# Fitting a nanobody to an IrrE N-terminal-like domain

The target was an IrrE N-terminal-like domain-containing protein from the Terrabacteria group. The binding site lay mostly on helices toward its C-terminal end, where nonpolar side chains sat beside polar and charged ones.

Target sequence: MFDPWRMLRSMPQVTLLWVDLAEKSAVTNGVDTVWLDKHLLQVERRCSLTHELIHIERGYTSCQSASEELSVRAETARRLIPFSALLEQKRWSRSTEEIADCLWVTPRVLLDRIELLEPLEQMQFFVLDTEAAC

Starting nanobody: QVQLQESGGGLVQPGGSLRLSCAASGDVRSLLYMGWYRQSPGKQRELVATISLMGRIKHVYSVKGRFTISRENAKNAWYLQMNSLKPEDTGVYYCHAIDLNLRDSWGQGTQVTVSS

This is the structural model for those sequences.
């Protein structure tokens, strides 16, 4: 299972600093430093750290296109939410908030993951509620 | 909840073109996915193409290069441009949407018939 704290430990050149970021959850220089807002909830820490570490992994520095940022959001969601985990939570399904809570991600990361579904995955995920259980 | 209305189906010769339209009304808040499915006689309903809120487009392989999905956010509408139609494309085409609460909505379907 993916764990951004284990990923951070595997990157000894990367420093994590806890700061007050007022309007942002996290920031990175894309090289060796991640700043996390010290007021984040644990789930927000998990998602924000993953996001910034992927920036560093890809070498994306402070000046990025919208498409580069979207690709980082996509990879963040893929690492945090395997499709099998997403499908399994849908079977207990209530709401996006409940699914996100069970997967230990923010609702934004969950929606990003759902945005990435391939055609066969879309059929499994969206049609599952309309079929009788086997 | 959202109500969906298809238009643009009909009878066309092989090699011809059609443009399907889907208009959404009601609670047209942030739709997460908008798309088209089709059902050929004797087969299960299959996804044809989707476009997501962020603009990601997916097509099944059998229509790649021939069909194009697009959307018009100001009108809460999306379209399927179908070119180079084949008899195998015959079926009932349904528009489909999923909202941010994972609720889906289906249109009633429009018949597309491709024959000589």

Residues are numbered sequentially along each chain, not by an antibody scheme. Every structure and every change in binding was predicted by computation, and none was measured.

At the start, the nanobody's Tyr33, in CDR1, hydrogen-bonded to the backbone of target Ile114 and Glu115. CDR2 made polar contacts with target Glu115, Glu118 and Gln122, while CDR3 reached target Thr96, Phe125 and Phe126. Each candidate was built on the best design so far, the baseline, and compared with it.

## The loops facing target Thr96, Ile114 and Glu115

The first candidate changed Ser52 to His and Asn101 to Ser, and predicted affinity fell sharply. Ser52 had hydrogen-bonded to target Glu115, while Asn101 only grazed target Thr96. Histidine may have been too bulky for the serine's place, but the model found no reliable pose, and neither mutation could be blamed alone.

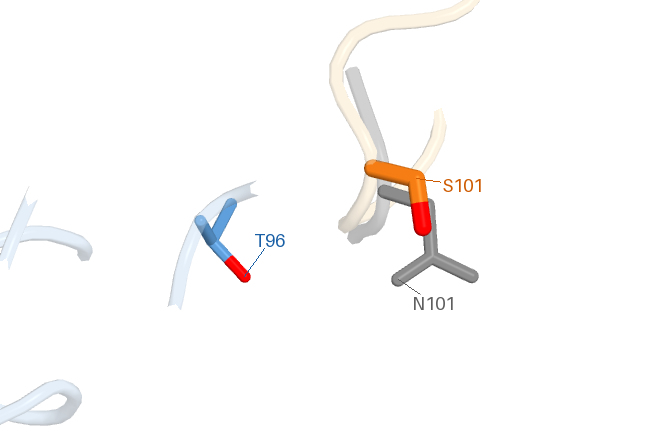
Asn101 to Ser near target Thr96, overlaid on the earlier pose, with the old side chain gray, the new one orange and the target blue. Dashes in these pictures mark polar contacts in a single prediction; a bond that most other predictions lack is treated as absent in the text.

Leu32 to Pro, paired with Asn101 to Tyr, gave weaker predicted binding. Leu32 had rested against target Ile114, and proline could have removed that nonpolar contact or distorted CDR1. The new pose was too uncertain to separate this from the effect of tyrosine near target Thr96.

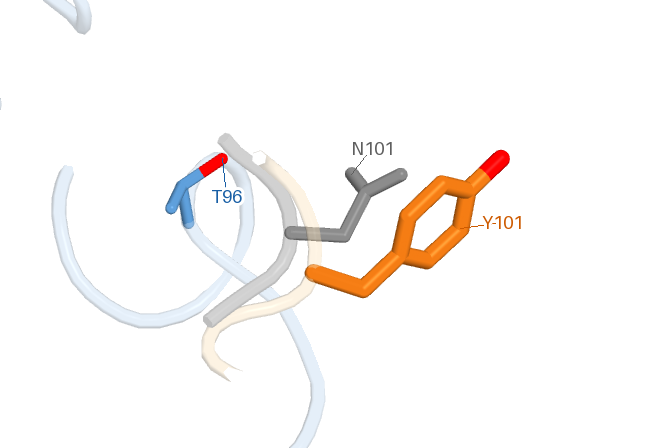
Asn101 to Tyr near target Thr96, overlaid on the earlier pose.

Changing Asn101 to Ala alone increased predicted affinity, and this became the baseline. Alanine made the same marginal contact with target Thr96 as asparagine had, so the contacts did not explain the gain.

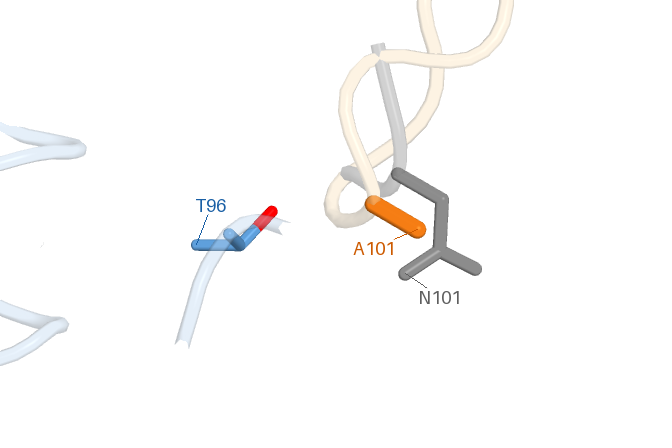
Asn101 to Ala beside target Thr96.

## CDR2 and the rim of the site

With Lys58 to Ala, predicted binding was stronger, and the mutation was kept. Lysine had formed a salt bridge with target Glu118 and leaned on Pro119, whereas alanine only brushed target Pro119 and Gln122. Elsewhere, binder Tyr37 and Ile98 gained contacts with target Phe126 and Phe125, respectively, while binder Met54 lost contacts. A smaller side chain may have let the nanobody settle toward those rings, outweighing the lost charge pair.

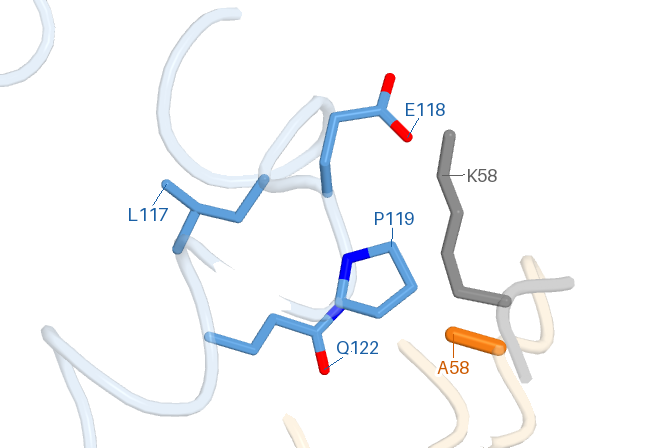
Lys58 to Ala with target Leu117, Glu118, Pro119 and Gln122.

Combining Arg56 to Leu with Ala101 to Tyr greatly decreased predicted affinity. Both old residues had been peripheral, Arg56 near target Glu115 and Leu116, and Ala101 near target Ser93 and Arg94. No dependable pose emerged, and such light contacts offered little explanation for so large a loss.

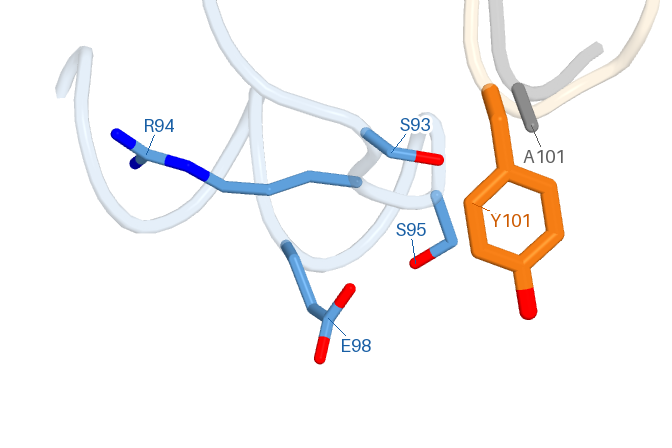
Ala101 to Tyr near target Ser93, Arg94, Ser95 and Glu98.

## CDR1 and CDR3 along the target helices

Mutating Tyr33 to Lys made predicted binding much weaker. Besides bonding to the backbone of target Ile114 and Glu115, the tyrosine had nestled against target Leu117, Gln122 and Phe126. The lysine variant could not be placed reliably. A flexible, charged chain was probably a poor substitute for a flat ring carrying a precisely held hydroxyl.

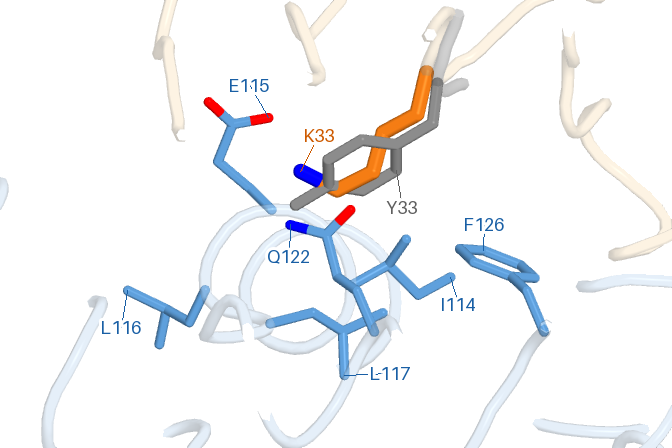
Tyr33 to Lys among target Ile114, Glu115, Leu117, Gln122 and Phe126.

Tyr33 to Asn came with Leu102 to Phe, and predicted affinity dropped steeply, leaving the pose uncertain. Asparagine can form hydrogen bonds, but it likely lacked tyrosine's reach to the target backbone. Leu102 had lain against target Ile99 and Phe125, and whether a ring could fit there remained unresolved.

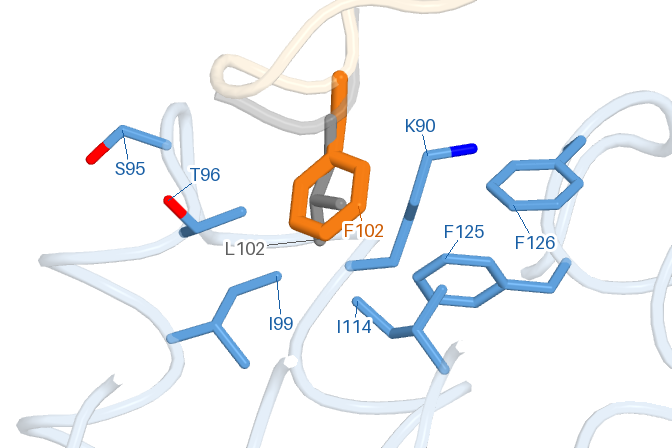
Leu102 to Phe near target Lys90, Thr96, Ile99, Ile114 and Phe125.

Lengthening Asp104 to Glu decreased predicted affinity. Aspartate had formed a salt bridge with target Lys90, while glutamate lay against target Phe126 instead, and binder Tyr37 lost its contact with that ring. The charge was unchanged, which suggested that the length of the side chain carrying it mattered.

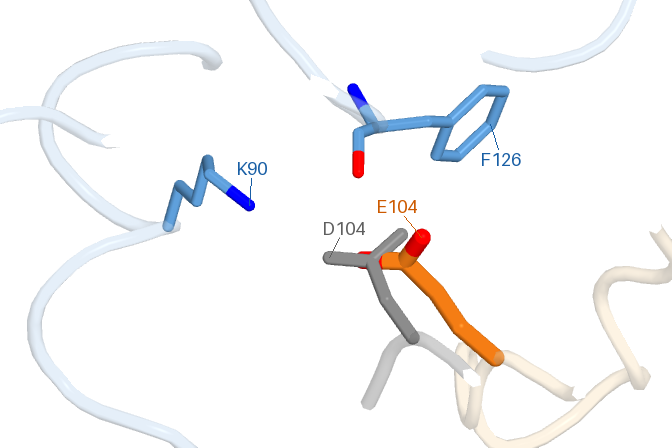
Asp104 to Glu with target Lys90 and Phe126.

A candidate carrying Leu32 to Ile and Thr50 to Asn was predicted to bind far more weakly. Leucine had fitted against target Leu111 and Ile114, but isoleucine, which branches nearer the backbone, scarcely reached the latter. Asn50 preserved threonine's hydrogen bond to target Gln122. Poorer nonpolar fit was a plausible cause, although either mutation could have contributed.

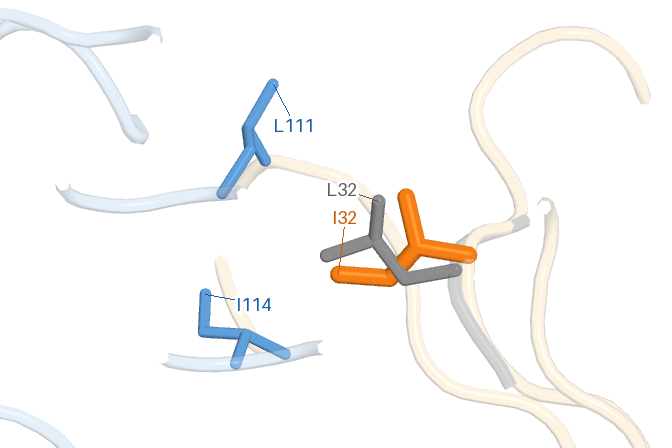
Leu32 to Ile beside target Leu111 and Ile114.

Trimming Tyr33 to Ala caused a large decrease in predicted affinity, with no trustworthy pose. A methyl group could neither bond to the target backbone nor fill the space between target Ile114 and Phe126. Together with the lysine and asparagine candidates, this pointed to tyrosine as an anchor, without separating the value of its ring from that of its hydroxyl.

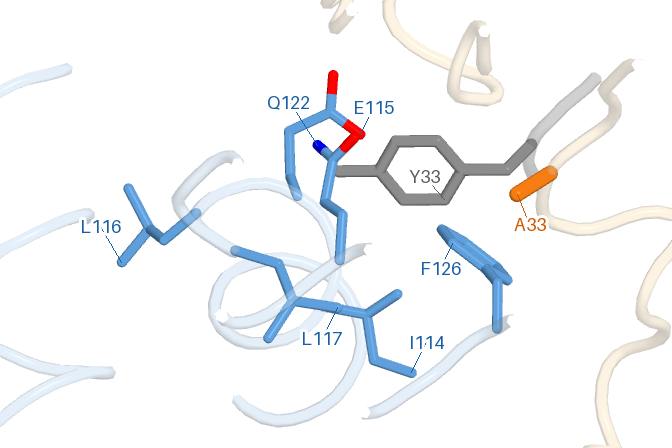
Tyr33 to Ala among target Ile114, Glu115, Leu117, Gln122 and Phe126.

After Ile98 to Glu, predicted binding was far weaker. Isoleucine had sat against target Lys90, Phe125 and Phe126, and the variant had no well-defined pose. Despite the nearby lysine, stripping water from a carboxylate to place it against phenylalanine rings was probably too costly.

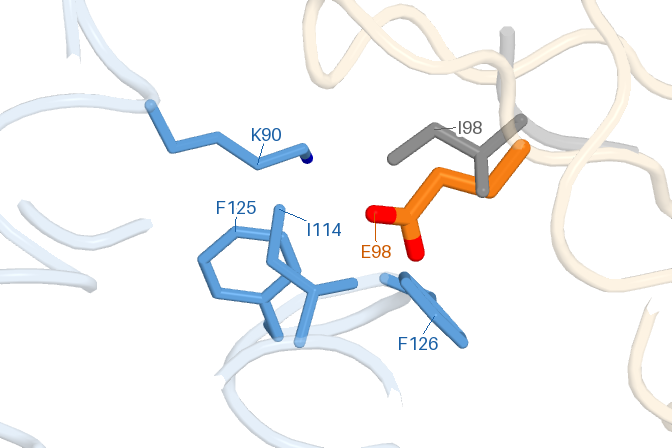
Ile98 to Glu near target Lys90, Ile114, Phe125 and Phe126, overlaid on the earlier pose.

Switching Leu100 to Arg raised predicted affinity and set a new baseline. The backbone hydrogen bond to target Thr96 survived, while arginine added packing against target Leu111 and a salt bridge with Glu115. Its long stem and charged tip seemed to suit this mixed surface. The pose also shifted, bringing binder Tyr37 to target Leu128 and the backbone of Phe126, so the gain may not have been purely local.

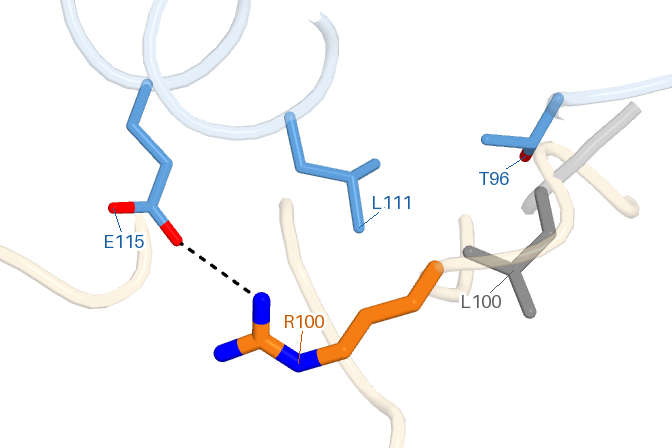
Leu100 to Arg with target Thr96, Leu111 and Glu115.

## The surface from target Pro119 to Phe126

Shortening Thr50 to Ser weakened predicted binding. Both residues hydrogen-bonded to target Gln122, but only threonine, with its extra methyl group, touched target Phe126. The nanobody moved, and its Tyr37 lost the newly acquired contacts. The hydrogen bond was apparently only part of threonine's contribution.

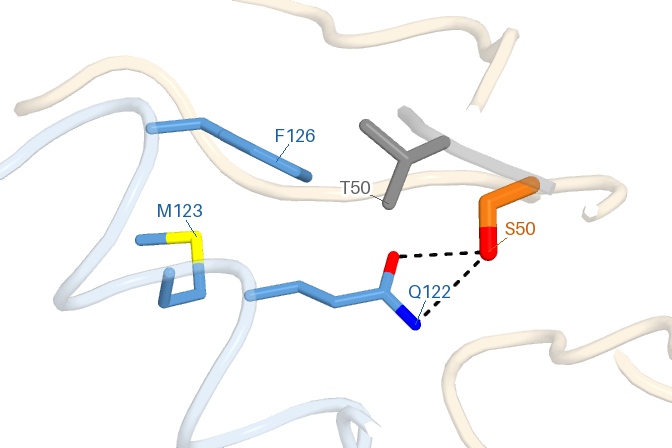
Thr50 to Ser beside target Gln122, Met123 and Phe126.

Predicted affinity for Thr50 to Phe plus Ala58 to Phe was much lower. Phe50 met target Pro119 and Gln122 but could not make threonine's hydrogen bond. Ala58 had by now fitted against target Pro119, Gln122 and Met123, of which Phe58 retained only the proline. The pose shifted, perhaps because the rings needed more room than this surface offered.

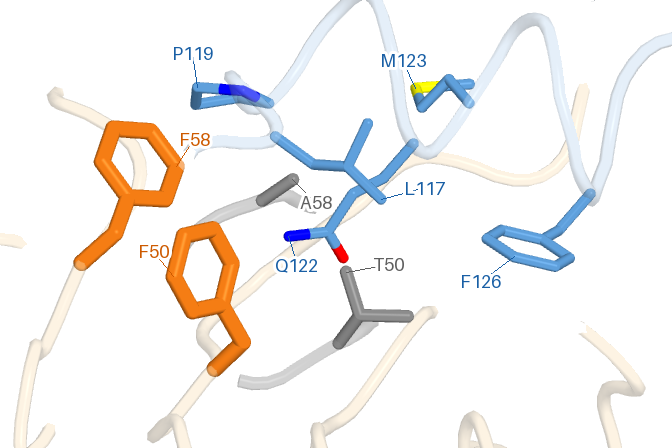
Thr50 to Phe and Ala58 to Phe facing target Pro119, Gln122, Met123 and Phe126.

On its own, Ala58 to Asn sharply reduced predicted affinity. Asparagine stayed against target Pro119 but lost Gln122 and Met123, and in the altered pose binder Tyr33 also lost contact with target Gln122. Considered alongside lysine and phenylalanine, this suggested that position 58 suited a small, nonpolar side chain.

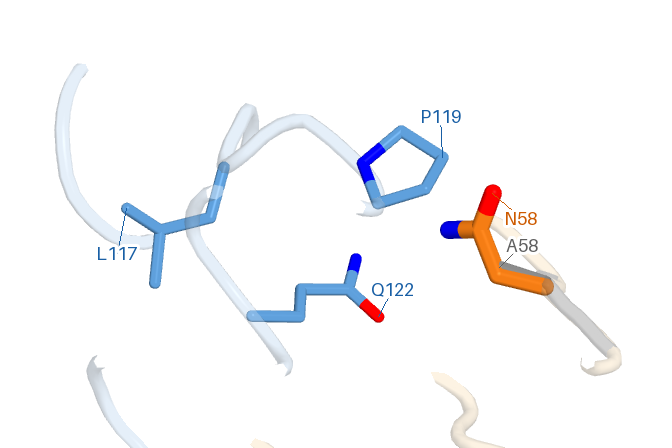
Ala58 to Asn near target Leu117, Pro119 and Gln122, with the old binder overlaid on the new pose.

Leu53 to Ser together with Ile98 to Phe strengthened predicted binding, and both were carried forward. Serine hydrogen-bonded to target Glu115, which leucine had hardly reached. Phe98 kept isoleucine's contact with target Phe126 and added Phe125, while binder Tyr33 gained bonds to the backbone of target Glu115 and Leu117. A hydroxyl beside an acid and a ring among rings both made chemical sense, but their contributions could not be separated.

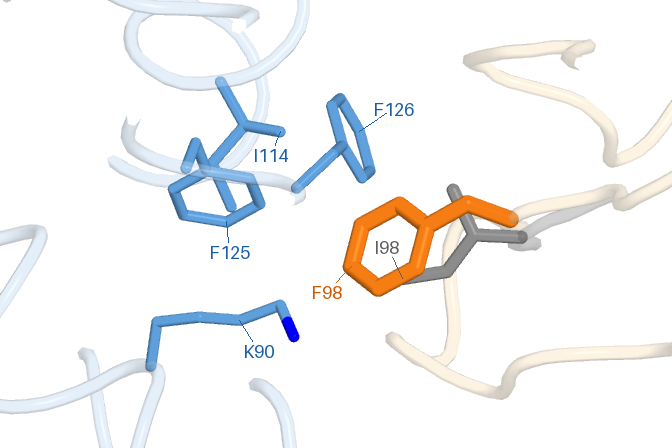
Ile98 to Phe with target Lys90, Ile114, Phe125 and Phe126.

## CDR1 and CDR2 around target Glu115 and Pro119

Pairing Met34 to Arg with Arg56 to Thr increased predicted affinity, so both joined the baseline. Neither residue at position 34 contacted the target consistently. Thr56 gave up arginine's interactions with target Leu116 and its salt bridge with Glu118, kept a backbone hydrogen bond to target Gln122, and settled against Pro119. Binder Ala58 also regained contact with target Met123. A closer CDR2 fit may have helped, though an indirect effect of Arg34 remained possible.

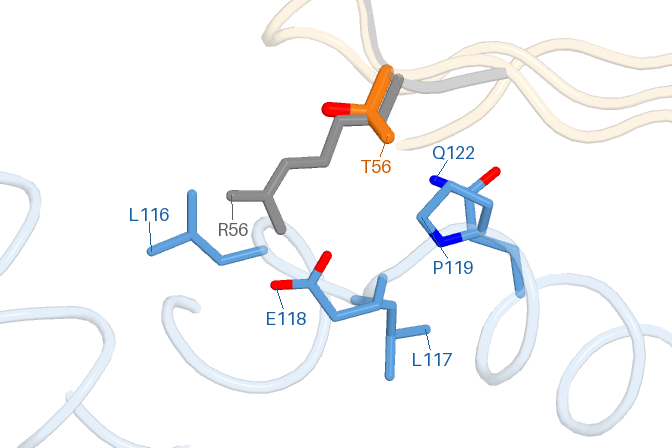
Arg56 to Thr near target Leu116, Glu118, Pro119 and Gln122.

With Leu32 to Gly and Ile57 to Asn, predicted binding became much weaker. Glycine lost leucine's contact with target Glu115, and binder Leu102 parted from target Thr96. Position 57 only skimmed target Pro119 and Gln122 before and after. Lost packing or a looser CDR1 could have been responsible, but the asparagine could not be ruled out.

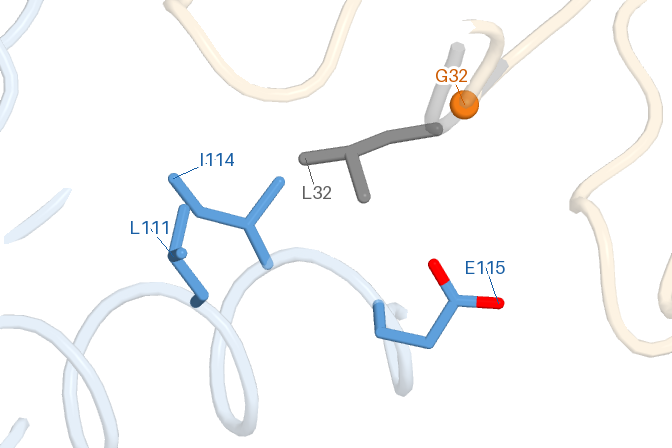
Leu32 to Gly beside target Leu111, Ile114 and Glu115.

## The whole interface

The best design carried Met34 to Arg, Leu53 to Ser, Arg56 to Thr, Lys58 to Ala, Ile98 to Phe, Leu100 to Arg and Asn101 to Ala. Its interface was modelled with confidence, and its predicted binding was far stronger than the starting nanobody's.

Final sequence: QVQLQESGGGLVQPGGSLRLSCAASGDVRSLLYRGWYRQSPGKQRELVATISSMGTIAHVYSVKGRFTISRENAKNAWYLQMNSLKPEDTGVYYCHAFDRALRDSWGQGTQVTVSS

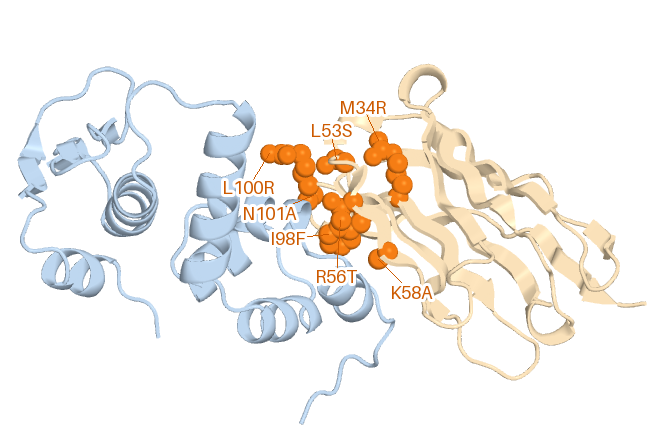
The final complex, with the target pale blue, the nanobody pale orange and side chains that differ from the start as orange spheres.

For this target, the predictions favored a binder anchored by Tyr33, bonded to the backbone of target Ile114, Glu115 and Leu117. Around it, they favored nonpolar cover for the target's Met123, Phe125, Phe126 and Leu128, supplied by binder Phe98 and framework residues such as Tyr37 and Leu47. In CDR2, they preferred threonine at 50, offering both a hydroxyl and a methyl, and a small alanine at 58. Ser53, Thr56 and Phe98 fitted their surroundings, though each arrived with a second mutation.

In CDR3, the predictions preferred alanine to asparagine at 101, aspartate to glutamate at 104, and arginine to leucine at 100. In the final model that arginine still met target Thr96 and Leu111, although its salt bridge was no longer evident.

The predictions argued against replacing Tyr33, putting an acid at 98 or enlarging position 58, and more tentatively against changing Leu32, which was never mutated alone. Salt bridges to target Glu118 appeared dispensable, and close fit against the helices seemed to count for more than pairing every available charge.